Student: What chemical problem does this site pose for an antibody?

Tutor: The target, an ArsR family transcriptional regulator from Bacteroidota, offers a largely helical face where greasy side chains lie among glutamates, asparagines and lysines. A binder has to cover the former while finding partners for the latter. All structures and binding effects here come from computation, not measurement.

Student: The target sequence is: MKLINFDQQELEQKSEALKAMAHPVRLAILQYLIENKKLSVTEIHELLNMEQATTSHHLGILKNRGVLASQRDGKNTFYFIRNEQMKKLVETIISAKI

The starting Fv, numbered sequentially along each chain, is: VH: QVQLVQSGAEVKKPGSSVKVSCKASGGSSSSSGISWVRQAPGQGLEWMGWISRILGIPNYAQKFQGRVIITADESSNTAYMELNSLKSEDTAVYYCAKLSIIRNEKKDDGVAFILDIWGQGTMVTVSS VL: DIVLTQTPLSLPVSLGDQASISCRSSQSLEGILGNTRLHWYLQKPGQSPKLLIYKVSNRFSGVPDRFSGSGSGTDFTLKISRVEAEDLGVYFCSQEGENLRTTFGAGTKLELK

Computed backbone of the complex, before any changes:
């Protein structure tokens, strides 16, 4: 008998989101997105002062694991934090003193 | 509001180095980073480079590549610009400026990065 | 690097005159979505520069409406409809490109005749 329930799936989704945030560059991205509602890949790599390909890689990790969403507008892809609950979680992480 | 306070004037000999500090105070309004701009007497503004706020990654104007080092100390809210191998033509006022994102409020045509708050400037004189 | 050429370098005026300052770039500044990162700063004597106009035509907070900016592509203009004593100083255009690499024009000194 396979016992899969919503609690187990929810824990796995939460774990993947936490893993996606566990990187200095990705935390920096999240801090900029807290400060600015949405940003394009171009704007983010400029803010980070990093290569665009590297920046896109980190954005993909955050999106694929449910932290960010994106919206295409012409040739630009804009990224933003997925929802208000995730935004509050990110704000807590960024503001916490360790 | 945020203020940028720079270290005092310096007199240097050719071949030496100078390190100018720029301390942010008066709030927690973080920016995209700190830019450094100099102005020789009677001359225009010359961009030297900038440092990103969160990751502390610098970028330098080609003219200064190899002679300038821009750093930041997050714990003290202070940025630094060090210029090595000084020459008489490096005599200038050195400014730090807060680099900030700005949008057109009426038209969604992307962002720009402006220098909205400037330090008071630091006079560096290079003479024998 | 992109070169910004300002004309004139010196602009003598009487108070109440209209003033017009040109900034020409060596390359088109038209960006993605028509985003043009061309800005104007004023440096009054003995002071640090201050932002006046951002993104070609947008007045920064606290800037009087006698200042206006226009232009596109490679040609940009700052106009002052009626010059006041507080407007005297040096005007700089600026642009930033990829990795926020910034250049300034050489400046235009607005001064009394």
């Amino acid at each position: 008998m396979k016992l899969i329930n919503f609690d187990q799936q929810e824990l796995e989704q939460k774990s993947e989101a936490l893993k996606a945030m566990a990187h200095p560059v990705r935390l920096a991205i999240l801090q900029y997105l807290i400060e600015n509602k949405k940003l394009s890949v171009t704007e983010i790599h400029e803010l980070l002062n990093m290569e665009q390909a590297t920046t896109s890689h980190h954005l993909g990790i955050l999106k694929n694991r449910g932290v960010l969403a994106s919206q295409r507008d012409g040739k630009n892809t804009f990224y933003f934090i997925r929802n208000e609950q995730m935004k509050k979680l990110v704000e807590t992480i960024i503001s916490a003193k360790i | 509001q945020v203020q940028l306070v720079q270290s005092g004037a310096e007199v240097k000999k050719p071949g030496s180095s100078v390190k100018v500090s720029c301390k942010a105070s008066g709030g927690s309004s973080s920016s995209s980073g700190i830019s450094w701009v100099r102005q020789a007497p009677g001359q225009g503004l010359e961009w030297m480079g900038w440092i990103s706020r969160i990751l502390g990654i610098p970028n330098y104007a080609q003219k200064f590549q190899g002679r300038v080092i821009i750093t930041a100390d997050e714990s003290s809210n202070t940025a630094y610009m060090e210029l090595n191998s000084l020459k008489s033509e490096d005599t200038a006022v050195y400014y730090c400026a807060k680099l900030s994102i700005i949008r057109n409020e009426k038209k969604d045509d992307g962002v720009a990065f402006i220098l909205d708050i400037w330090g008071q400037g630091t006079m560096v004189t290079v003479s024998s | 690097d992109i070169v910004l050429t300002q004309t004139p370098l010196s602009l003598p005026v009487s108070l109440g005159d209209q003033a017009s300052i040109s900034c020409r770039s060596s390359q088109s500044l038209e960006g993605i979505l028509g985003n043009t990162r061309l800005h104007w700063y004023l440096q009054k004597p003995g002071q640090s520069p201050k932002l006046l106009i951002y993104k070609v035509s947008n007045r920064f907070s606290g800037v009087p409406d006698r200042f206006s900016g226009s232009g596109s592509g490679t040609d940009f203009t700052l106009k002052i409809s009626r010059v006041e004593a507080e407007d005297l100083g040096v005007y700089f255009c600026s642009q930033e490109g990829e990795n926020l690499r910034t250049t300034f024009g050489a400046g235009t000194k607005l001064e009394l005749k």

What happens with heavy-chain I54Y and R103E?

Tutor: The pair is predicted to be deleterious. In the starting design, our first template, I54 rests on target A28, Q31 and Y32, and R103 hydrogen-bonds to the target K38 backbone. Tyrosine is bulkier and glutamate cannot donate that bond, but the variant has no reliable pose to check either idea against.

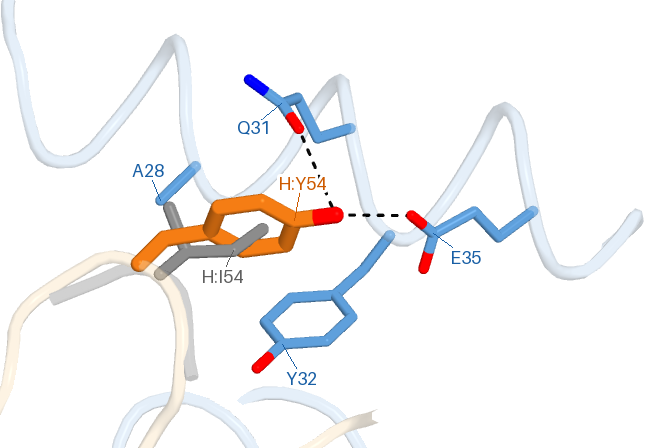
Heavy-chain I54Y near target A28, Q31, Y32 and E35, with the old side chain gray, the new one orange and target residues blue. Dashes in these pictures mark polar contacts in a single prediction; the description keeps to bonds found in a majority of the models.

Student: And heavy-chain R53D with light-chain N35T?

Tutor: That is inferior by the score. R53 forms a salt bridge with target E35, while light-chain N35 has no regular partner. Aspartate plausibly turns attraction into repulsion, though the pose is again uncertain.

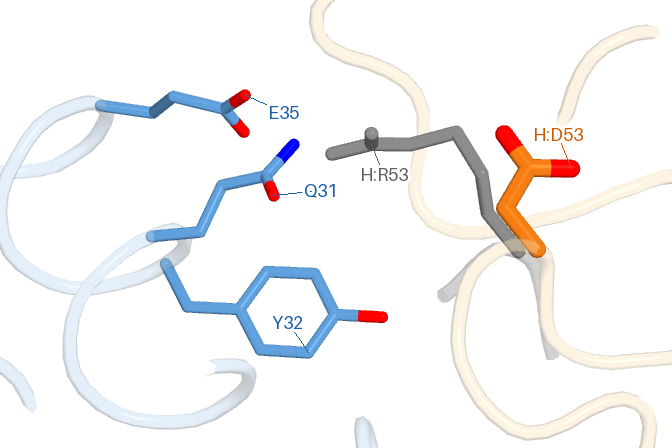
Heavy-chain R53D near target Q31, Y32 and E35.

Student: What about heavy-chain S32A and S52T?

Tutor: They are predicted to be strongly beneficial, and become part of the template. Position 32, in CDR-H1, still only grazes target Y32 and L47. Position 52, in CDR-H2, goes from brushing target N49 to packing against it, while neighboring contacts rearrange. Threonine's extra methyl may improve the fit, but neither swap is tested alone.

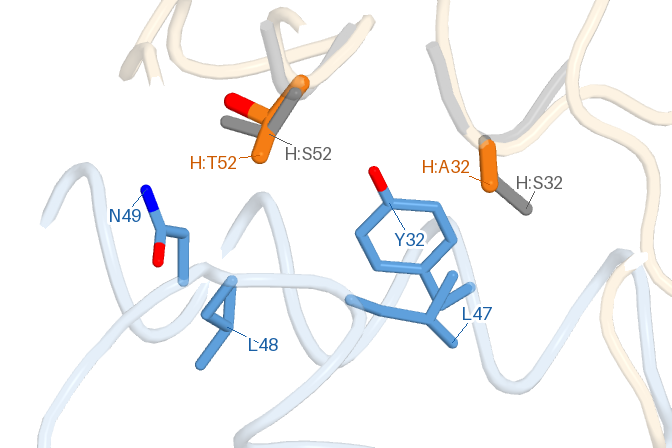
Heavy-chain S52T and S32A near target Y32, L47, L48 and N49.

Student: Heavy-chain I54L and G110H?

Tutor: Superior by the score, so both carry forward. Leucine keeps isoleucine's contacts with target A28, Q31 and Y32. In CDR-H3, histidine lays a ring against target F78, where glycine only skimmed target E43. The added packing may outweigh a lost salt bridge between heavy-chain D108 and target K38.

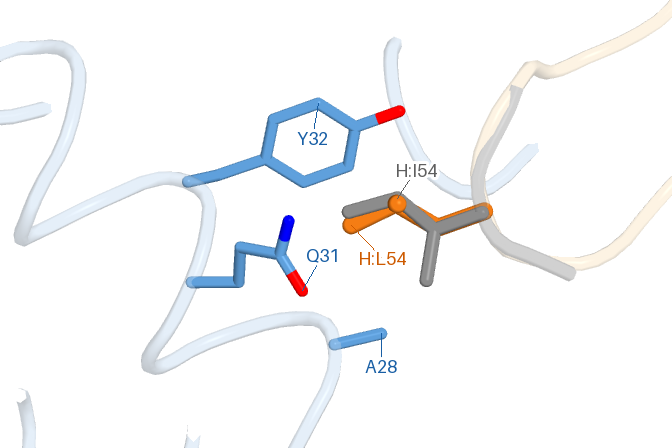
Heavy-chain I54L near target A28, Q31 and Y32.

Student: How do heavy-chain I101M and R103G fare with light-chain G97H?

Tutor: The prediction is deleterious. Methionine keeps target N36 and L47 but loses Y32, and glycine gives up arginine's hydrogen bonds to the backbone of target N36 and K38. Light-chain 97 stays marginal at target E46. The heavy-chain losses seem the likelier cause.

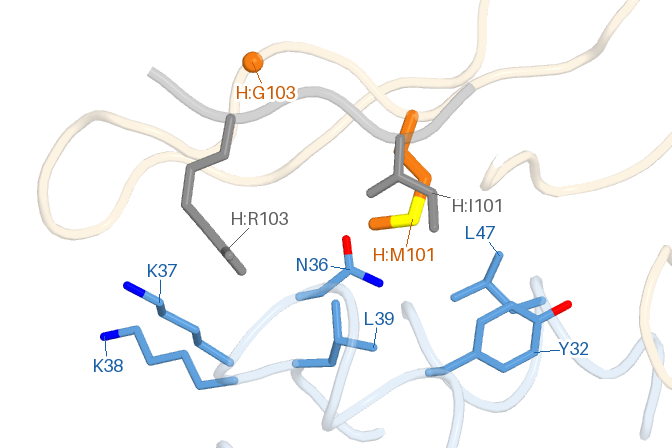
Heavy-chain I101M and R103G near target Y32, N36, K37, K38, L39 and L47.

Student: Suppose we make heavy-chain S31V and A32V.

Tutor: The design is far inferior by the score. V32 now presses on target L47, but V31 loses serine's faint touch on target Y32, and heavy-chain I101 also leaves that tyrosine. Branched side chains may crowd this corner.

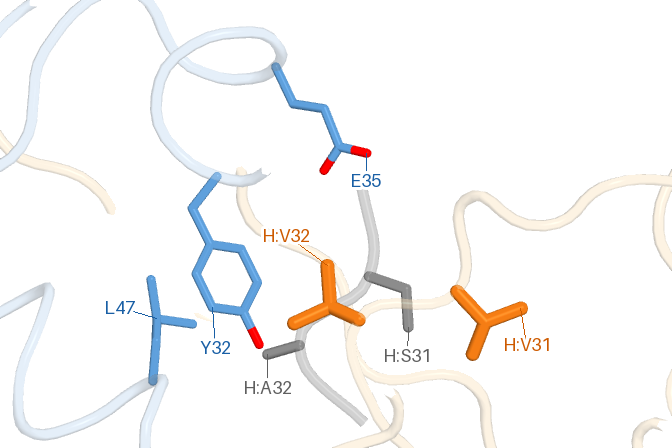
Heavy-chain A32V and S31V near target Y32, E35 and L47.

Student: What of heavy-chain S30N, K106E and D109P, plus light-chain L33D?

Tutor: Together they are predicted to be beneficial, and the template takes all four. N30 hydrogen-bonds to target N36, which serine hardly reached. P109 stays on target F78, giving up a salt bridge with target K38 but removing a negative charge beside target D73. Position 106 has no steady contact either way, and light-chain 33 loosens from target N76. The new bond and reduced repulsion could both help.

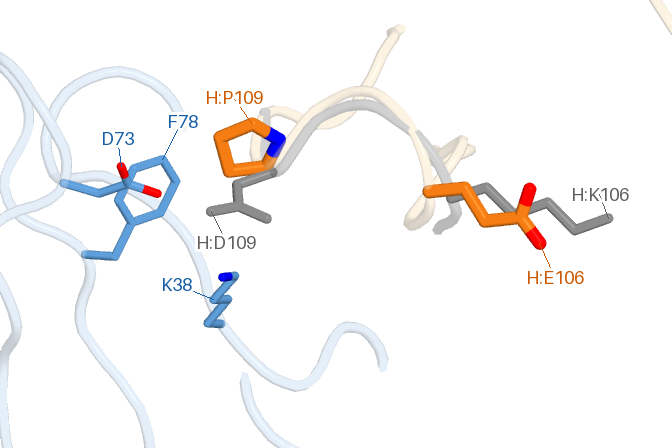
Heavy-chain D109P and K106E near target K38, D73 and F78.

Student: Then heavy-chain S31E, T52S and R103V, with light-chain L100N?

Tutor: These are predicted to be strongly deleterious. E31 still only grazes target Y32, and S52 trades packing on target N49 for a bond to the target L48 backbone. V103 loses arginine's backbone bonds, and light-chain N100 withdraws from target E46. Heavy-chain N30 and P109 also lose their partners, so the damage may be shared.

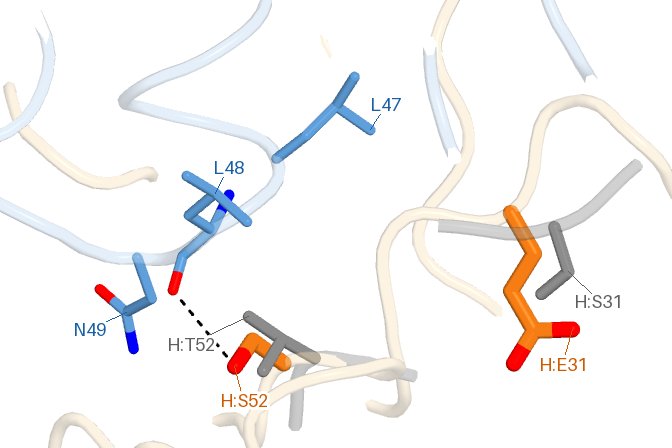
Heavy-chain T52S and S31E near target L47, L48 and N49.

Student: Heavy-chain I57S and light-chain I32S?

Tutor: The predicted effect is neutral, and the template stands. Serine at 57 keeps the packing on target N49 and adds a hydrogen bond, while light-chain 32 loses a slight contact with target K75. The extra bond brings no clear net gain.

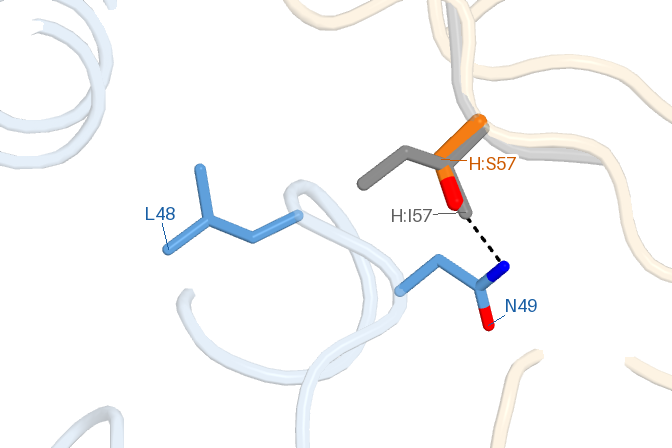
Heavy-chain I57S near target L48 and N49.

Student: What do light-chain I32F and G97S do?

Tutor: They leave the design about level by the score. Phenylalanine packs on target K75, which isoleucine only brushed, and position 97 remains peripheral to target E46. Heavy-chain N30, T52 and I101 each lose a contact, perhaps offsetting the gain.

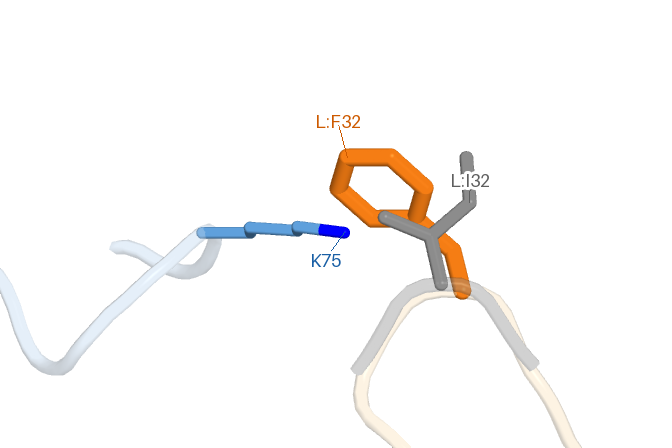
Light-chain I32F near target K75.

Student: Take heavy-chain N104E, P109D and H110I, with light-chain D33L.

Tutor: That set is inferior by the score. D109 regains its salt bridge to target K38, along with its uneasy closeness to target D73. I110 still covers target F78 but cannot make histidine's hydrogen bond to target N76. Light-chain L33 moves onto target T42, and 104 stays unengaged. Repulsion and the missing bond are plausible causes.

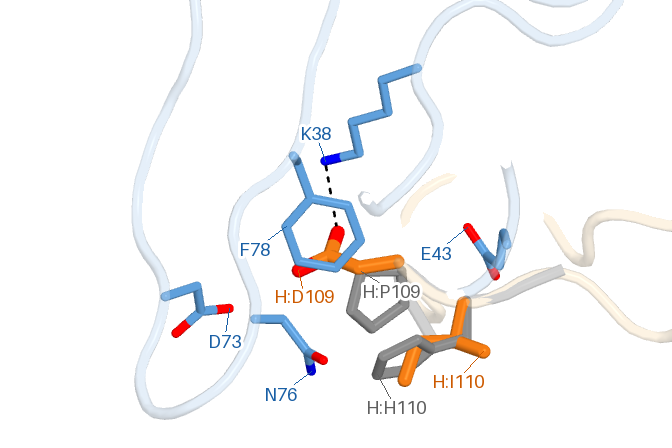
Heavy-chain H110I and P109D near target K38, E43, D73, N76 and F78.

Student: And heavy-chain G56R, I57S and I102R?

Tutor: The trio is predicted to be beneficial and enters the template. S57 again adds a hydrogen bond to target N49, and light-chain N99 gains a backbone bond to target E46. Neither position 56 nor 102 has a steady contact, before or after. Since I57S appeared earlier in a neutral pair, the arginines may help through general attraction to this acidic face, but contacts do not establish that.

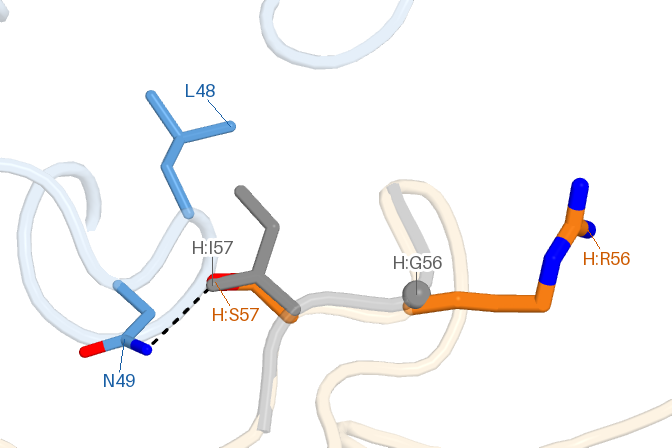
Heavy-chain I57S and G56R near target L48 and N49.

Student: How about heavy-chain R53L, L54S, P109R and H110G?

Tutor: By the score, far inferior. L53 loses the salt bridge to target E35, and S54 retains only Y32 of leucine's three target partners. G110 surrenders packing on target F78 and histidine's hydrogen bond, which in this template goes to target E43. R109 does pair with target D73, but that apparently cannot repay so much.

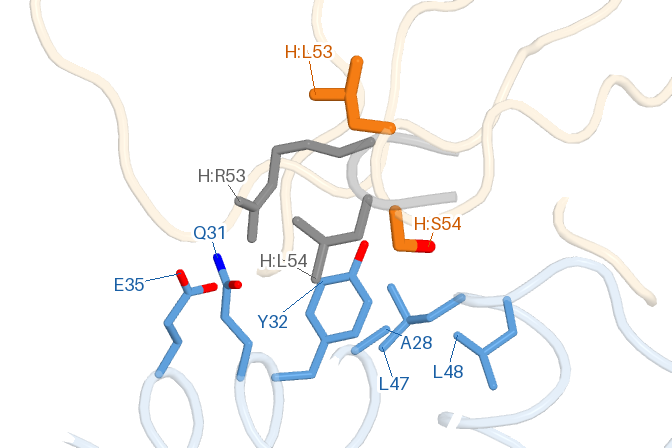
Heavy-chain L54S and R53L near target A28, Q31, Y32, E35, L47 and L48.

Student: Heavy-chain P109W with light-chain D33K?

Tutor: This is predicted to be neutral, so neither is kept. Tryptophan extends proline's contact with target F78 to K38 and Q71. However, light-chain 33 loses the backbone bond it now makes to target N76, and heavy-chain R103 nears the like charge of target K38. Gains and losses may cancel.

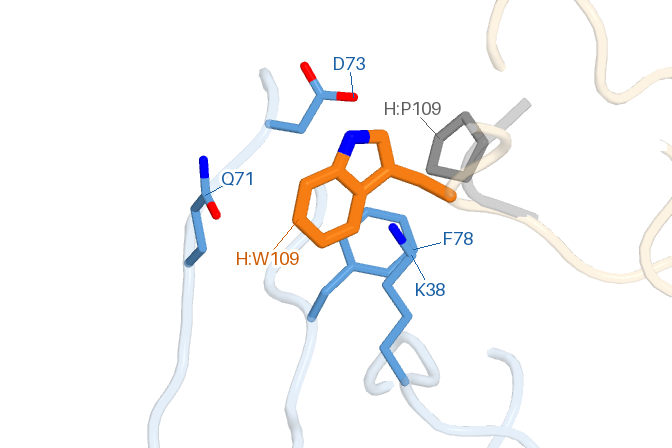
Heavy-chain P109W near target K38, Q71, D73 and F78.

Student: What follows from heavy-chain N30I and light-chain L100F?

Tutor: A strongly deleterious result is predicted. I30 exchanges the hydrogen bond to target N36 for packing on target E35, while light-chain F100 sits on target E46 as leucine did. The lost bond is the visible difference, though the larger ring could also fit poorly.

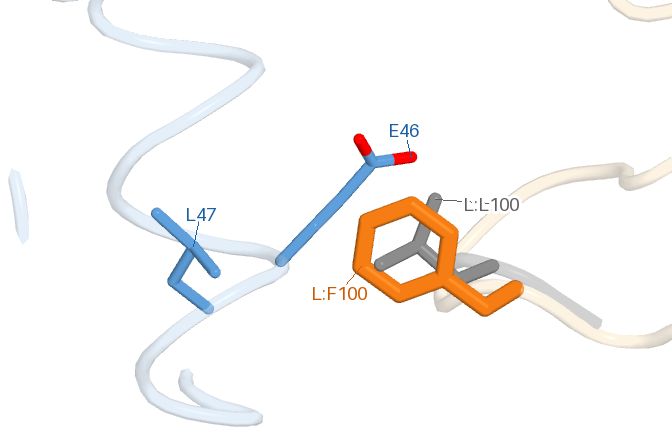
Light-chain L100F near target E46 and L47.

Student: And from heavy-chain N59E and light-chain N99V?

Tutor: The score is essentially unchanged, as is the template. E59 loses asparagine's hydrogen bond to target N49, but light-chain V99 adds packing there, possibly compensating. Its bond to target E46 survives, as suits one made through the backbone.

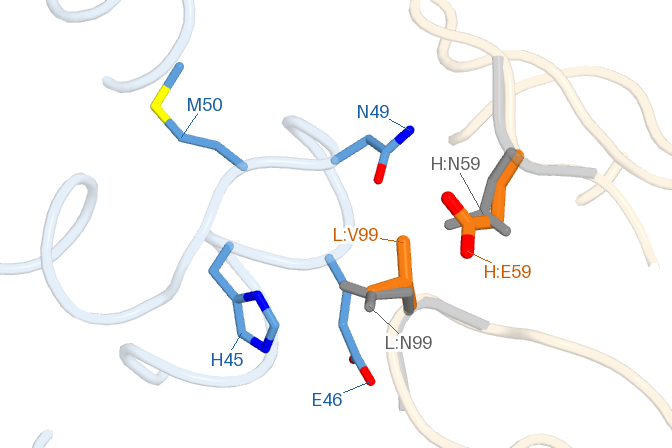
Light-chain N99V and heavy-chain N59E near target H45, E46, N49 and M50.

Student: Consider heavy-chain S31N with light-chain I32F and D33A.

Tutor: They are predicted to be neutral and are not adopted. Heavy-chain 31 still skims target Y32. Light-chain 32 shifts its faint contact from target K75 to T42 and E46, and A33 loses the backbone bond to target N76. This edge of CDR-L1 seems tolerant.

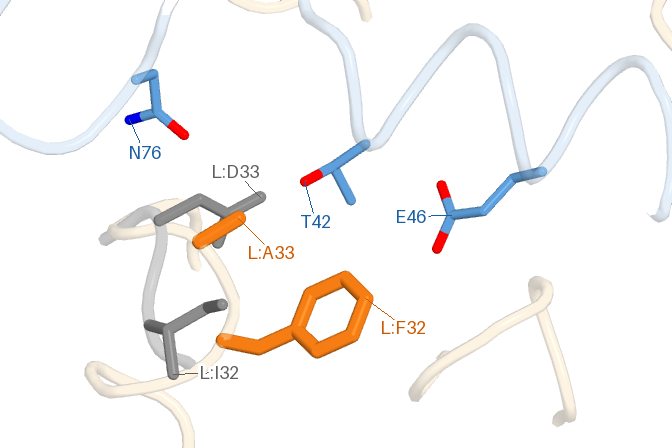
Light-chain D33A and I32F near target T42, E46 and N76.

Student: What about heavy-chain R103E and light-chain R37N?

Tutor: The variant is far inferior by the score. These swaps remove the arginine bonded to the backbone of target N36 and K38, and the arginine salt-bridged to target E46. Both losses could matter, but no dependable pose emerges to tell them apart.

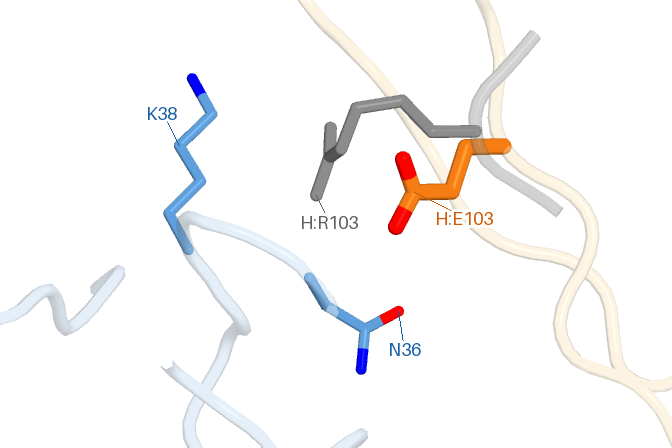
Heavy-chain R103E near target N36 and K38, with the variant laid onto the earlier design's pose.

Student: Which design is best overall?

Tutor: The template formed with heavy-chain G56R, I57S and I102R. It also carries heavy-chain S30N, S32A, S52T, I54L, K106E, D109P and G110H, and light-chain L33D. It is far superior to the start by the score, with a confidently modelled interface.

Its sequence is: VH: QVQLVQSGAEVKKPGSSVKVSCKASGGSSNSAGISWVRQAPGQGLEWMGWITRLLRSPNYAQKFQGRVIITADESSNTAYMELNSLKSEDTAVYYCAKLSIRRNEEKDPHVAFILDIWGQGTMVTVSS VL: DIVLTQTPLSLPVSLGDQASISCRSSQSLEGIDGNTRLHWYLQKPGQSPKLLIYKVSNRFSGVPDRFSGSGSGTDFTLKISRVEAEDLGVYFCSQEGENLRTTFGAGTKLELK

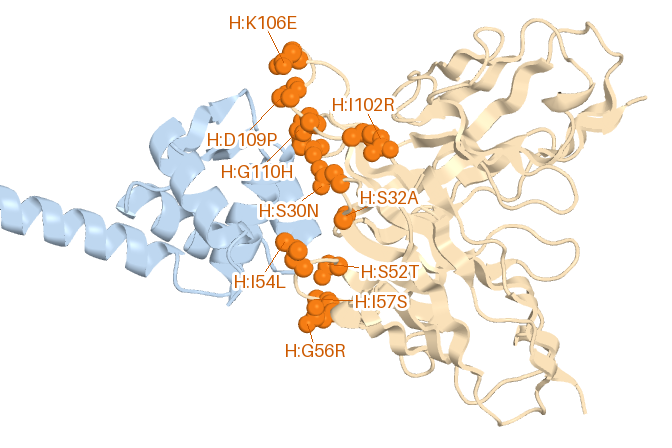
The final complex, with the target pale blue, the binder pale orange and side chains that differ from the start as orange spheres.

Student: So what does this target want?

Tutor: The predictions favor aliphatic packing by heavy-chain L54 and L55 around target A28, and by I101 on target L47, with V111 and F113 covering target E43 and its neighbors. They favor small residues at heavy-chain 31 and 32, threonine at 52, and an uncharged 109 with histidine at 110 over target F78.

Around that packing, they favor arginines at heavy-chain 53 for target E35, heavy-chain 103 for the target N36 and K38 backbone, and light-chain 37 for target E46, where light-chain L100 also packs. Heavy-chain N30 supplies an amide for target N36, and heavy-chain 57 to 59 hydrogen-bond to target N49.

They disfavor removing those three arginines, placing acids near target E35 or D73, and adding bulk at heavy-chain 31 and 32 together or at light-chain 100. Because every step combines swaps, each single-position preference remains an inference.